Substitutions in a minibinder against a Shewanella receiver domain

The target was a response regulator receiver domain protein from Shewanella, possibly one domain of a longer chain.

Target sequence: MSNILIVDDDVDFSEALLDSLSMLLSHYQFISCGESTQVFDLIYSLPVSLVITDMVMPDVEGIEIITRLKQDCPNIPIIAMSGGGRVGGSNYLILADALGTDAIFDKPLSVLDMSRKIEELLGSS

Starting binder sequence: MNKSMRRGLKSIIKYLLSQGLSESEAEKKFDKKAEILKLIFIEEHGDNPDMEKIMKEAKKELKKALKKKEKQ

This is the structural model for those sequences.
């Protein structure tokens, strides 16, 4: 019963990603979360095994999620994603990588590739 | 805008303090990450004449925190 958080303020995207990942990885529970304030409430109330977060969120929320996770929950793997092709998008991913995220995906992303990365990071057997 | 940049730099400081780095390693990694954050802010909001001052203030905070951590 591993819970995986998807953090993205784009509700339509996050629900589509959740549906696709749930079909590919049916033994995980995927939970979408639109606000950074809710992320840590969920982490402290549920057994969260991995966090997928969009970097392009209001203000610096994407940066704050990564840095706080690495400080408070360093064993939880982090996958960062960004709305690729935008001028600022590559700098967000460069910073996410520099902050120690475990994988990075540009949007539009391959859900199949992401599902394989999730299984690799969780080392499930 | 200045609030947001200070928040981002503070998050970088907290991350670096958690990494068990030497002072010189932490300062080098801070400079790299702060520069990337500045580029993000320039792309989203345009140049801000206070950015270099804000980065210098944040680097001083990092140095103070590193010295405090070494004494403990």
């Amino acid at each position: 019963m591993s819970n995986i958080l998807i953090v993205d303020d784009d509700v339509d995207f996050s629900e589509a990603l959740l549906d696709s990942l749930s079909m590919l990885l049916s033994h995980y529970q995927f939970i979408s979360c639109g606000e950074s304030t809710q992320v840590f409430d969920l982490i402290y109330s549920l057994p969260v095994s991995l966090v997928i977060t969009d970097m392009v969120m209001p203000d610096v929320e994407g940066i704050e999620i990564i840095t706080r996770l690495k400080q408070d929950c360093p064993n939880i793997p982090i996958i960062a994603m960004s709305g690729g092709g935008r001028v600022g998008g590559s700098n967000y991913l460069i910073l996410a990588d520099a902050l120690g995220t475990d994988a990075i995906f540009d949007k539009p992303l391959s859900v199949l590739d992401m599902s394989r990365k999730i299984e690799e990071l969780l080392g499930s057997s | 805008m200045n609030k947001s940049m200070r928040r981002g730099l503070k998050s970088i400081i907290k991350y670096l303090l958690s990494q068990g780095l030497s002072e010189s390693e932490a300062e080098k990694k801070f400079d790299k990450k702060a520069e990337i954050l500045k580029l993000i802010f320039i792309e989203e909001h345009g140049d801000n004449p206070d950015m270099e001052k804000i980065m210098k203030e944040a680097k001083k905070e990092l140095k103070k925190a590193l010295k405090k951590k070494e004494k403990q």

The site comprised the helical target residues I63, E64, T67, K70, Q71, N91, Y92, I94, L95, A98 and L99, and the loop residues D59, V60, R86, V87 and G88. The 72-residue binder met it with its first two helices. All structures and binding effects described here were computed rather than observed.

In trial 1, the predicted interaction with the target benefited from M1->H/Y15->F/K33->L. On helix 1, F15 kept the tyrosine's packing against target T67, K70 and L99, without its hydrogen bond to the L99 backbone. On helix 2, L33 stayed against target A98 and L99, giving up the lysine's L95 contact and hydrogen bond to the A98 backbone. Position 1 had no stable contact either way. Nonpolar side chains may have suited this hydrophobic patch, and the variant became the current lead.

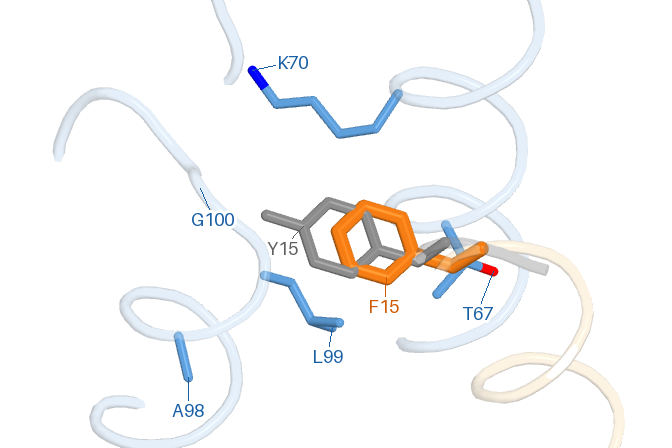
Y15->F beside target T67, K70 and L99, with the old side chain gray, the new one orange and target residues blue. Here and below, any dashes link polar atoms that lie close in one sampled model; some don't hold up in repeat predictions, and the text doesn't count them.

In trial 2, the modelled outcome for K10->P/K32->E, relative to the current lead, was a large loss. Neither residue at position 10 held the target, and E32 lost only a marginal contact with target A98. Elsewhere, binder R7 gained packing on target D59, but binder S4 lost its hydrogen bond to D59 and binder F41 left target V60. Proline may have distorted helix 1.

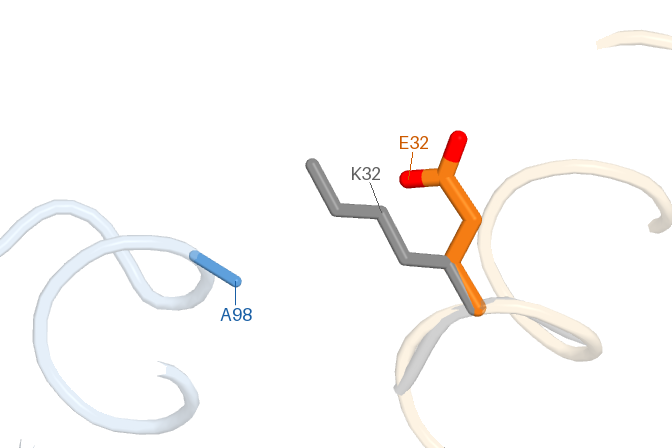
K32->E near target A98.

In trial 3, for Q19->R/L39->M/I40->L, predicted binding was much lower. On helix 2, I40 had rested on target N91, Y92 and L95, whereas L40 missed L95, suggesting that side-chain branching mattered. M39, like the leucine, grazed target N91. R19 lost a faint contact with target K70, and binder S18 left target Q71.

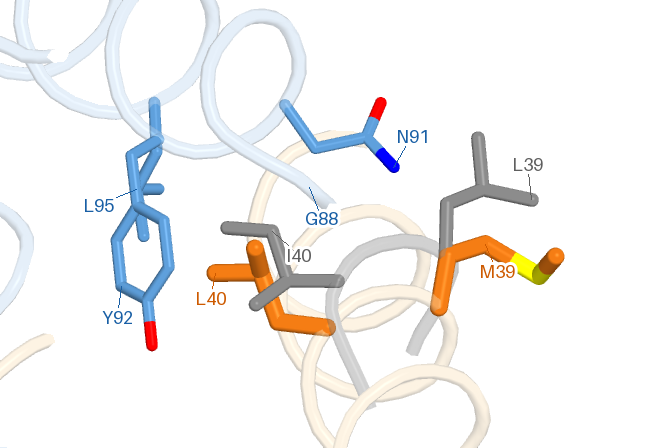
I40->L and L39->M near target N91, Y92 and L95.

In trial 4, carrying E44->D/H45->Y, the binder was predicted to bind like the current lead, which was retained. The shorter D44 preserved the hydrogen bond to target Y92 but not the packing against it, which therefore seemed dispensable. Position 45 stayed off the interface.

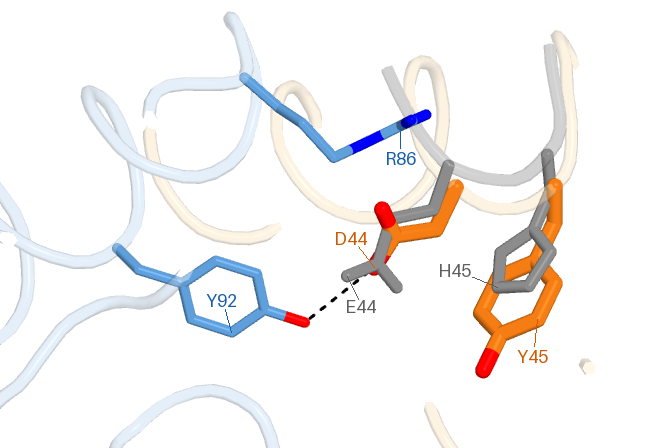
E44->D and H45->Y near target R86 and Y92.

In trial 5, following I40->F/E43->S, the binder was expected to bind far more weakly. F40 retained only target Y92, losing N91 and L95. S43 traded the glutamate's contacts with target V87 and G88 for a hydrogen bond to N91. The backbone of binder L39 also bonded to N91, but binder E44 lost hold of Y92. The bulky ring may have displaced this end of helix 2.

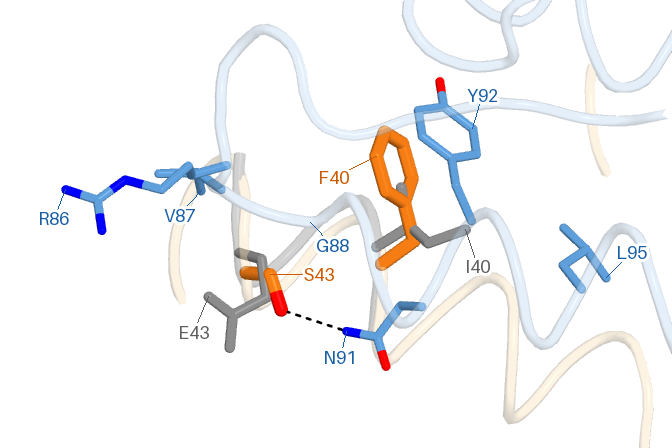
I40->F and E43->S near target V87, G88, N91 and Y92.

In trial 6, the computed comparison of S4->T/F15->Y/I36->A with the current lead was negative for binding. T4 packed against target D59 and V60 in place of the serine's hydrogen bond to D59. Y15 restored the bond to the target L99 backbone, and A36 still reached target I94 and L95. Binder L39 gained target N91, while binder I40 lost L95 and binder E44 lost packing on Y92. Alanine probably buried less hydrophobic surface than isoleucine.

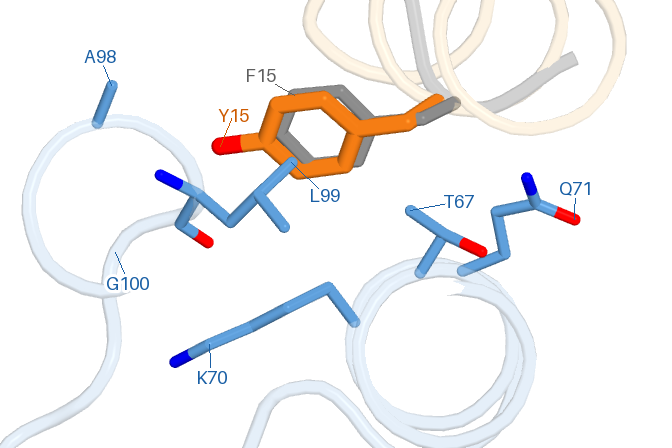
F15->Y beside target T67, K70 and L99.

In trial 7, the predicted interaction suffered severely with R7->Y/L37->Q/I40->W. No reliable binding geometry emerged, so the new contacts were unknown. Tyrosine could not have reproduced the salt bridges from binder R7 to target D59 and E64. Q37 replaced a nonpolar residue that grazed target I63, and tryptophan may have been too large for position 40.

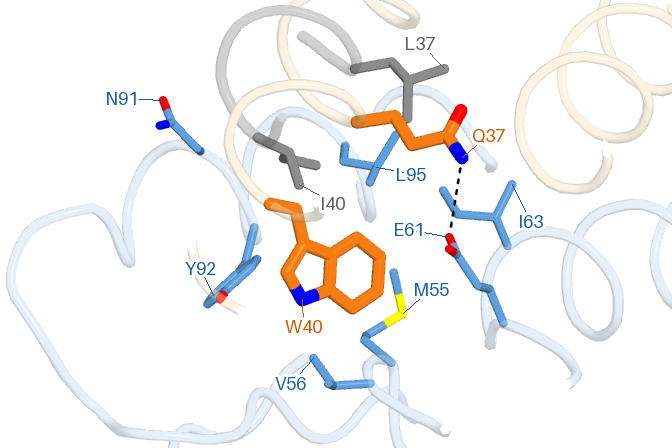
I40->W and L37->Q with target I63, N91, Y92 and L95.

In trial 8, the modelled outcome for S11->Y/S24->E was a gain. On helix 1, S11 had only brushed target E64 and T67, whereas Y11 packed against both and against V60. Binder R7 lost its salt bridge to E64 and gained packing on D59. Position 24 remained off the interface, so the ring filling unused space was the likelier explanation. This variant became the current lead.

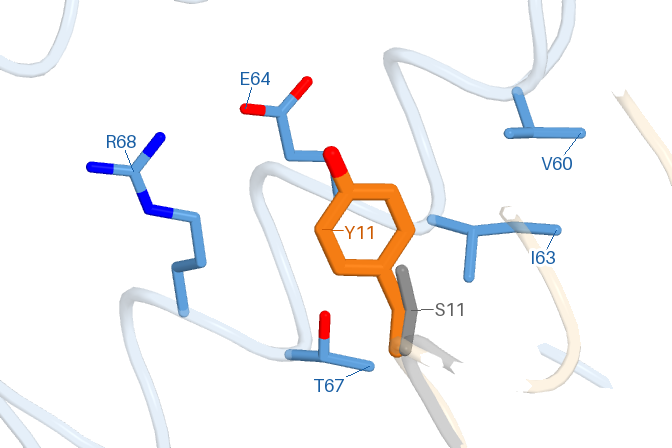
S11->Y beside target V60, E64 and T67.

In trial 9, for K14->R/F15->L/I36->F, predicted binding was lower. L15 kept target T67 and K70 but exchanged L99 for Q71, plausibly weakening the hydrophobic contact. F36 kept target I94 and L95 but lost N91. R14 grazed target Q71, as the lysine had.

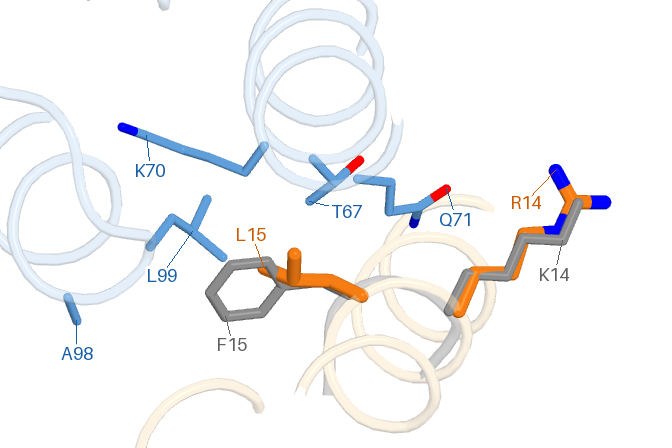
F15->L and K14->R near target T67, K70, Q71 and L99.

In trial 10, carrying Y11->T/I36->L/I40->R, the binder was predicted to bind far worse than the current lead. The complex could not be modelled with confidence. Threonine removed the ring that had covered target V60, E64 and T67, leucine reshaped the side chain facing I94, and arginine put a charge where I40 had met L95. Any of these could have contributed.

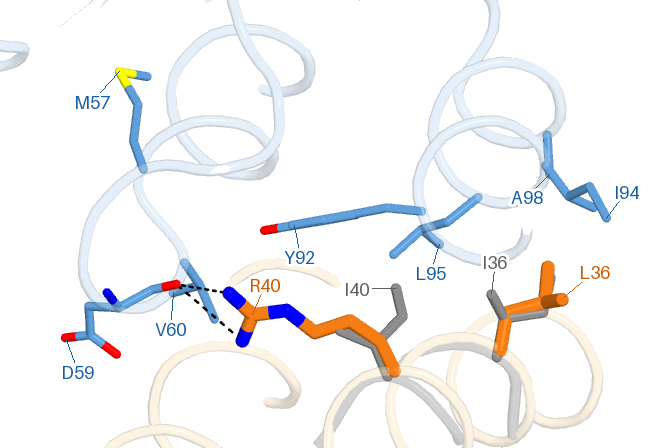
I40->R and I36->L with target Y92, I94 and L95.

In trial 11, following Y11->W/L33->M/I40->A, the binder was expected to bind more weakly. W11 kept target E64 and T67 but shifted from V60 to R68. A40 lost target L95, which M33 and binder L37 picked up. The backbone of binder K14 gained a hydrogen bond to target Q71, while binder F15 lost T67 and K70 and binder S18 lost Q71. The larger ring may have unseated helix 1.

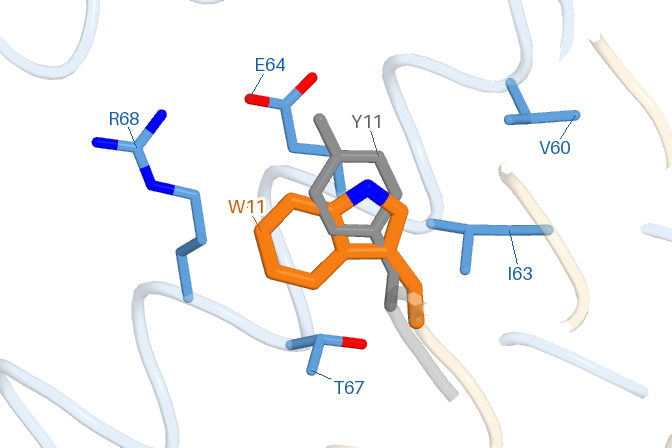
Y11->W near target V60, E64, T67 and R68.

In trial 12, the computed comparison of S22->T/L39->Q with the current lead was flat, and neither substitution was kept. Loop position 22 made no lasting contact, and Q39 skimmed target N91 as the leucine had. Both apparently lay too far out to matter much.

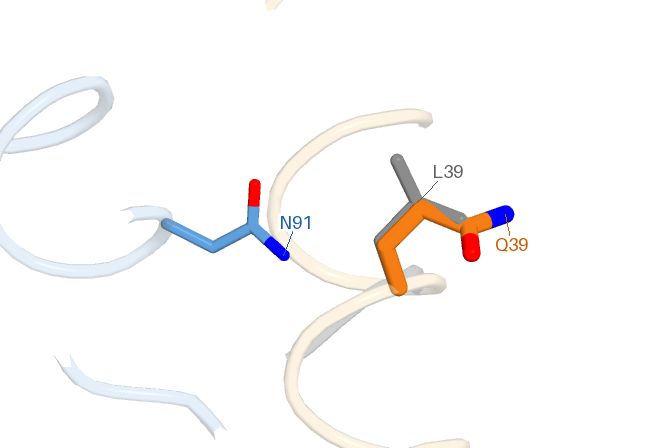
L39->Q near target N91.

In trial 13, the predicted interaction suffered with R7->I/I36->L/E43->D. I7 kept target V60 but lost the packing and salt bridge with D59. L36 held target I94 and L95 but not N91. D43 retained the glutamate's contacts except the hydrogen bond to the target G88 backbone. Leaving the acidic D59 without its positive partner was a plausible cost.

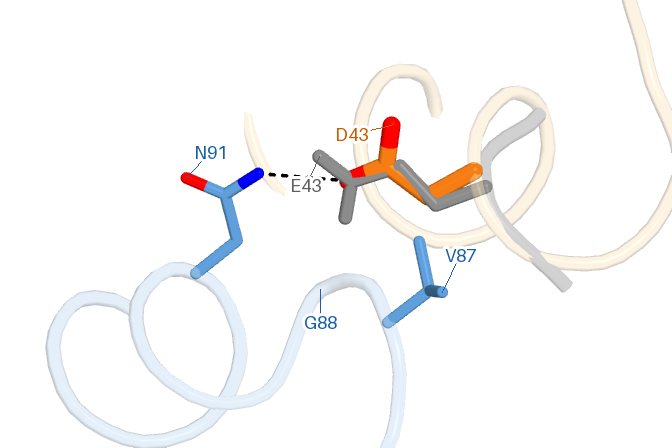
E43->D beside target V87, G88 and N91.

In trial 14, the modelled outcome for R7->W/Y11->F/S18->Q was a loss. W7 gave up target D59 and only grazed V60. F11 reproduced the tyrosine's packing, and Q18 stayed on target Q71. Binder F15 lost target K70, and binder L33 lost L99. The result again suggested a need for positive charge at position 7.

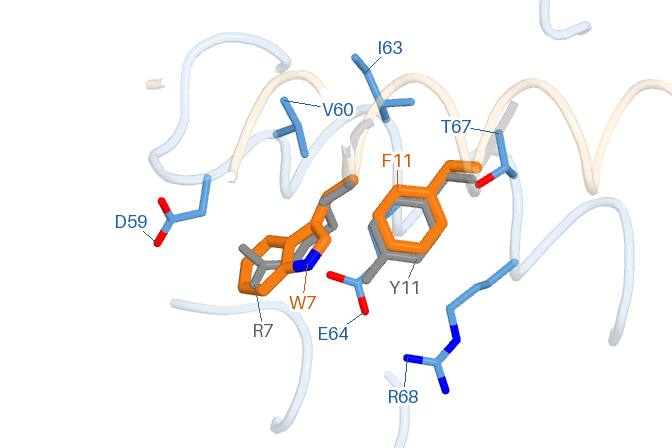
Y11->F and R7->W near target D59, V60, E64 and T67.

In trial 15, for R7->K/K14->N/L39->Q, predicted binding was higher, and the variant became the current lead. K7 preserved the salt bridge to target D59 and the packing on D59 and V60. N14 and Q39 remained marginal contacts of target Q71 and N91, respectively. Binder I36 lost N91, and binder E43 lost its bond to the target G88 backbone. These contacts did not explain the gain.

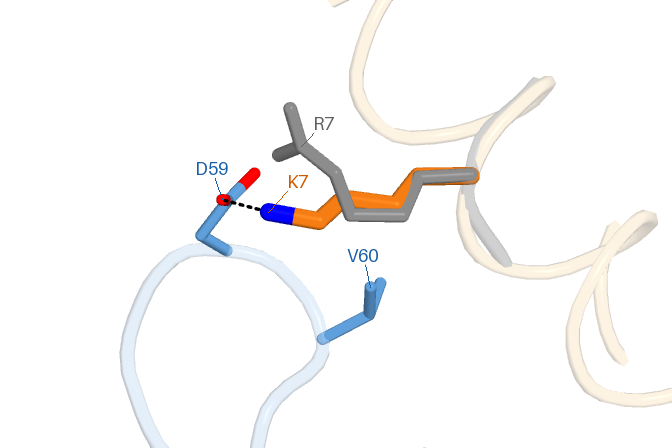
R7->K beside target D59 and V60.

In trial 16, carrying K7->E/I36->S/L37->F, the binder was predicted to bind far worse than the current lead. E7 replaced the salt bridge with a negative charge close to target D59, probably causing repulsion. The small, polar S36 kept target L95 but lost I94. F37 gained packing on target V60 and I63, while binder F41 lost V60, binder E43 its bond to N91, and binder E44 its packing on Y92.

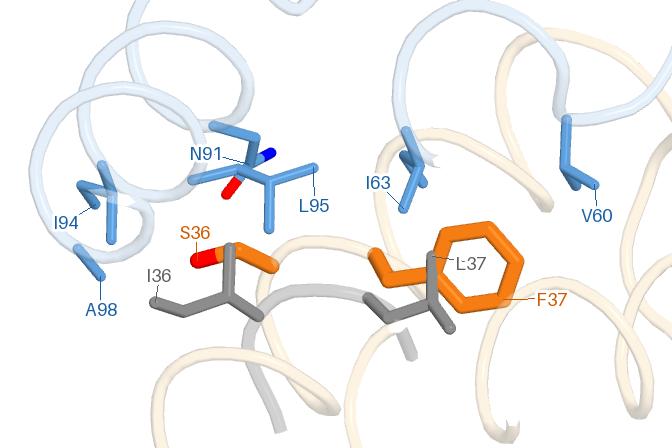
I36->S and L37->F near target V60, I63, I94 and L95.

In trial 17, following K10->R/K68->E, the binder was expected to bind about as strongly as before, and the current lead stood. Neither position, on helices 1 and 3 respectively, engaged the target before or after. Binder E43 regained its bond to the target G88 backbone without evident benefit.

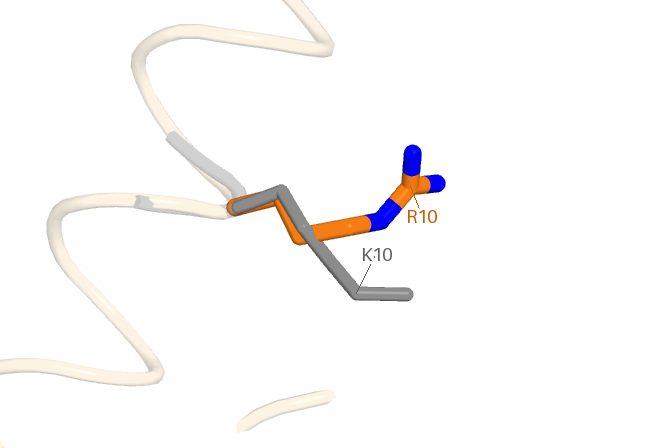
K10->R, with no target residue close enough to be drawn.

In trial 18, the computed comparison of K7->R/K68->E with the current lead was flat, and neither substitution was kept. R7 made the same contacts with target D59 and V60 as the lysine, and binder E68 remained off the interface. Either basic residue thus appeared adequate, making R7->K an unlikely source of the gain in trial 15.

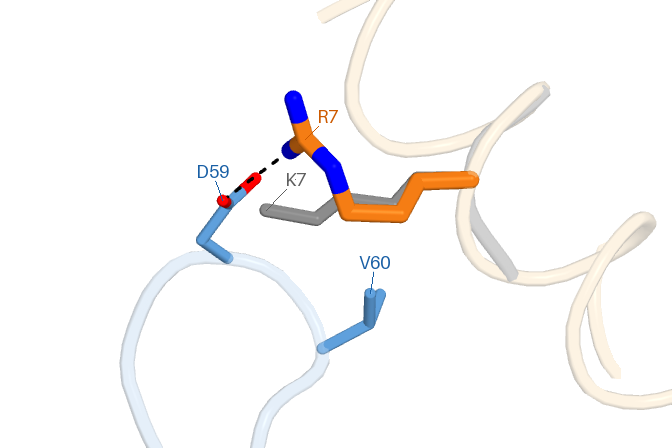
K7->R beside target D59 and V60.

In trial 19, the predicted interaction suffered greatly with G8->F/S18->Y/I36->L. On helix 1, G8 had lain just within reach of target V60 and I63, whereas F8 packed against E61 and I63. Y18 and L36 kept their predecessors' contacts, but binder S4 and K7 both lost target D59. A ring in place of glycine may have wedged the helix away from that loop.

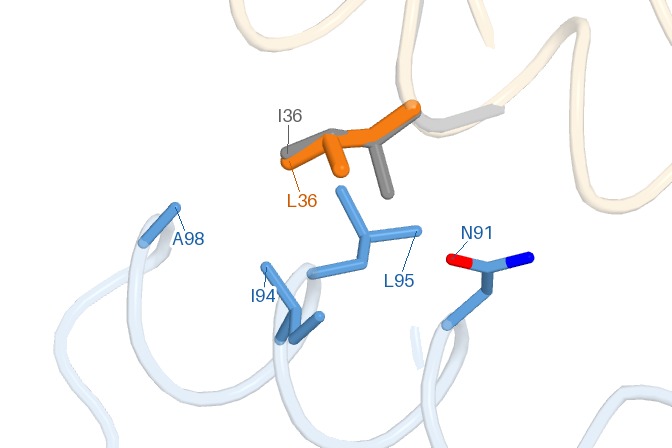
I36->L near target I94 and L95.

The best design overall came from trial 15 and carried M1->H/R7->K/S11->Y/K14->N/Y15->F/S24->E/K33->L/L39->Q. It was predicted to bind far better than the starting design. Its confidently modelled interface also showed a hydrogen bond from binder Y11 to target E64 and a salt bridge from binder E44 to target R86.

Final binder sequence: HNKSMRKGLKYIINFLLSQGLSEEEAEKKFDKLAEILKQIFIEEHGDNPDMEKIMKEAKKELKKALKKKEKQ

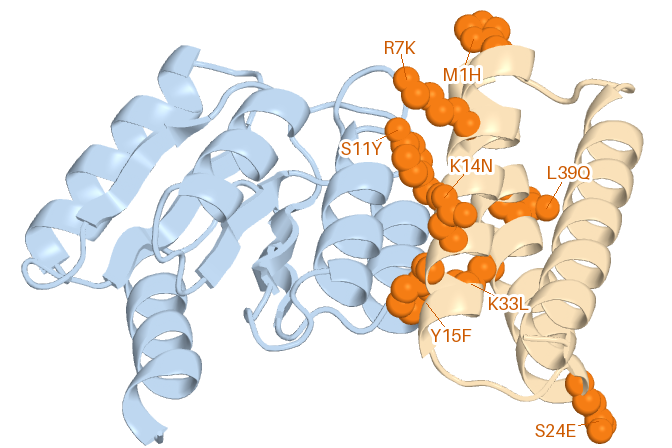
The final complex, with the target pale blue, the binder pale orange and side chains that differ from the start as orange spheres.

Because every trial combined substitutions, preferences at single positions remained inferences. On helix 1, the predictions favored lysine or arginine at position 7 against target D59, supported by a hydrogen bond from binder S4. They also favored tyrosine at 11 across target V60, E64 and T67, and phenylalanine at 15 against T67, K70 and L99. On helix 2, they favored leucine at 33 against target A98 and L99, and isoleucine at 36 and 40 around I94, L95 and Y92. Every variant replacing either isoleucine was predicted to bind worse, even with leucine. Binder F41 covered target V60, while binder E43 and an acidic residue at 44 supplied hydrogen bonds to target N91 and Y92. The predictions argued against neutral or acidic residues at 7, bulk at 8, proline within helix 1, and aromatic or charged residues at 40.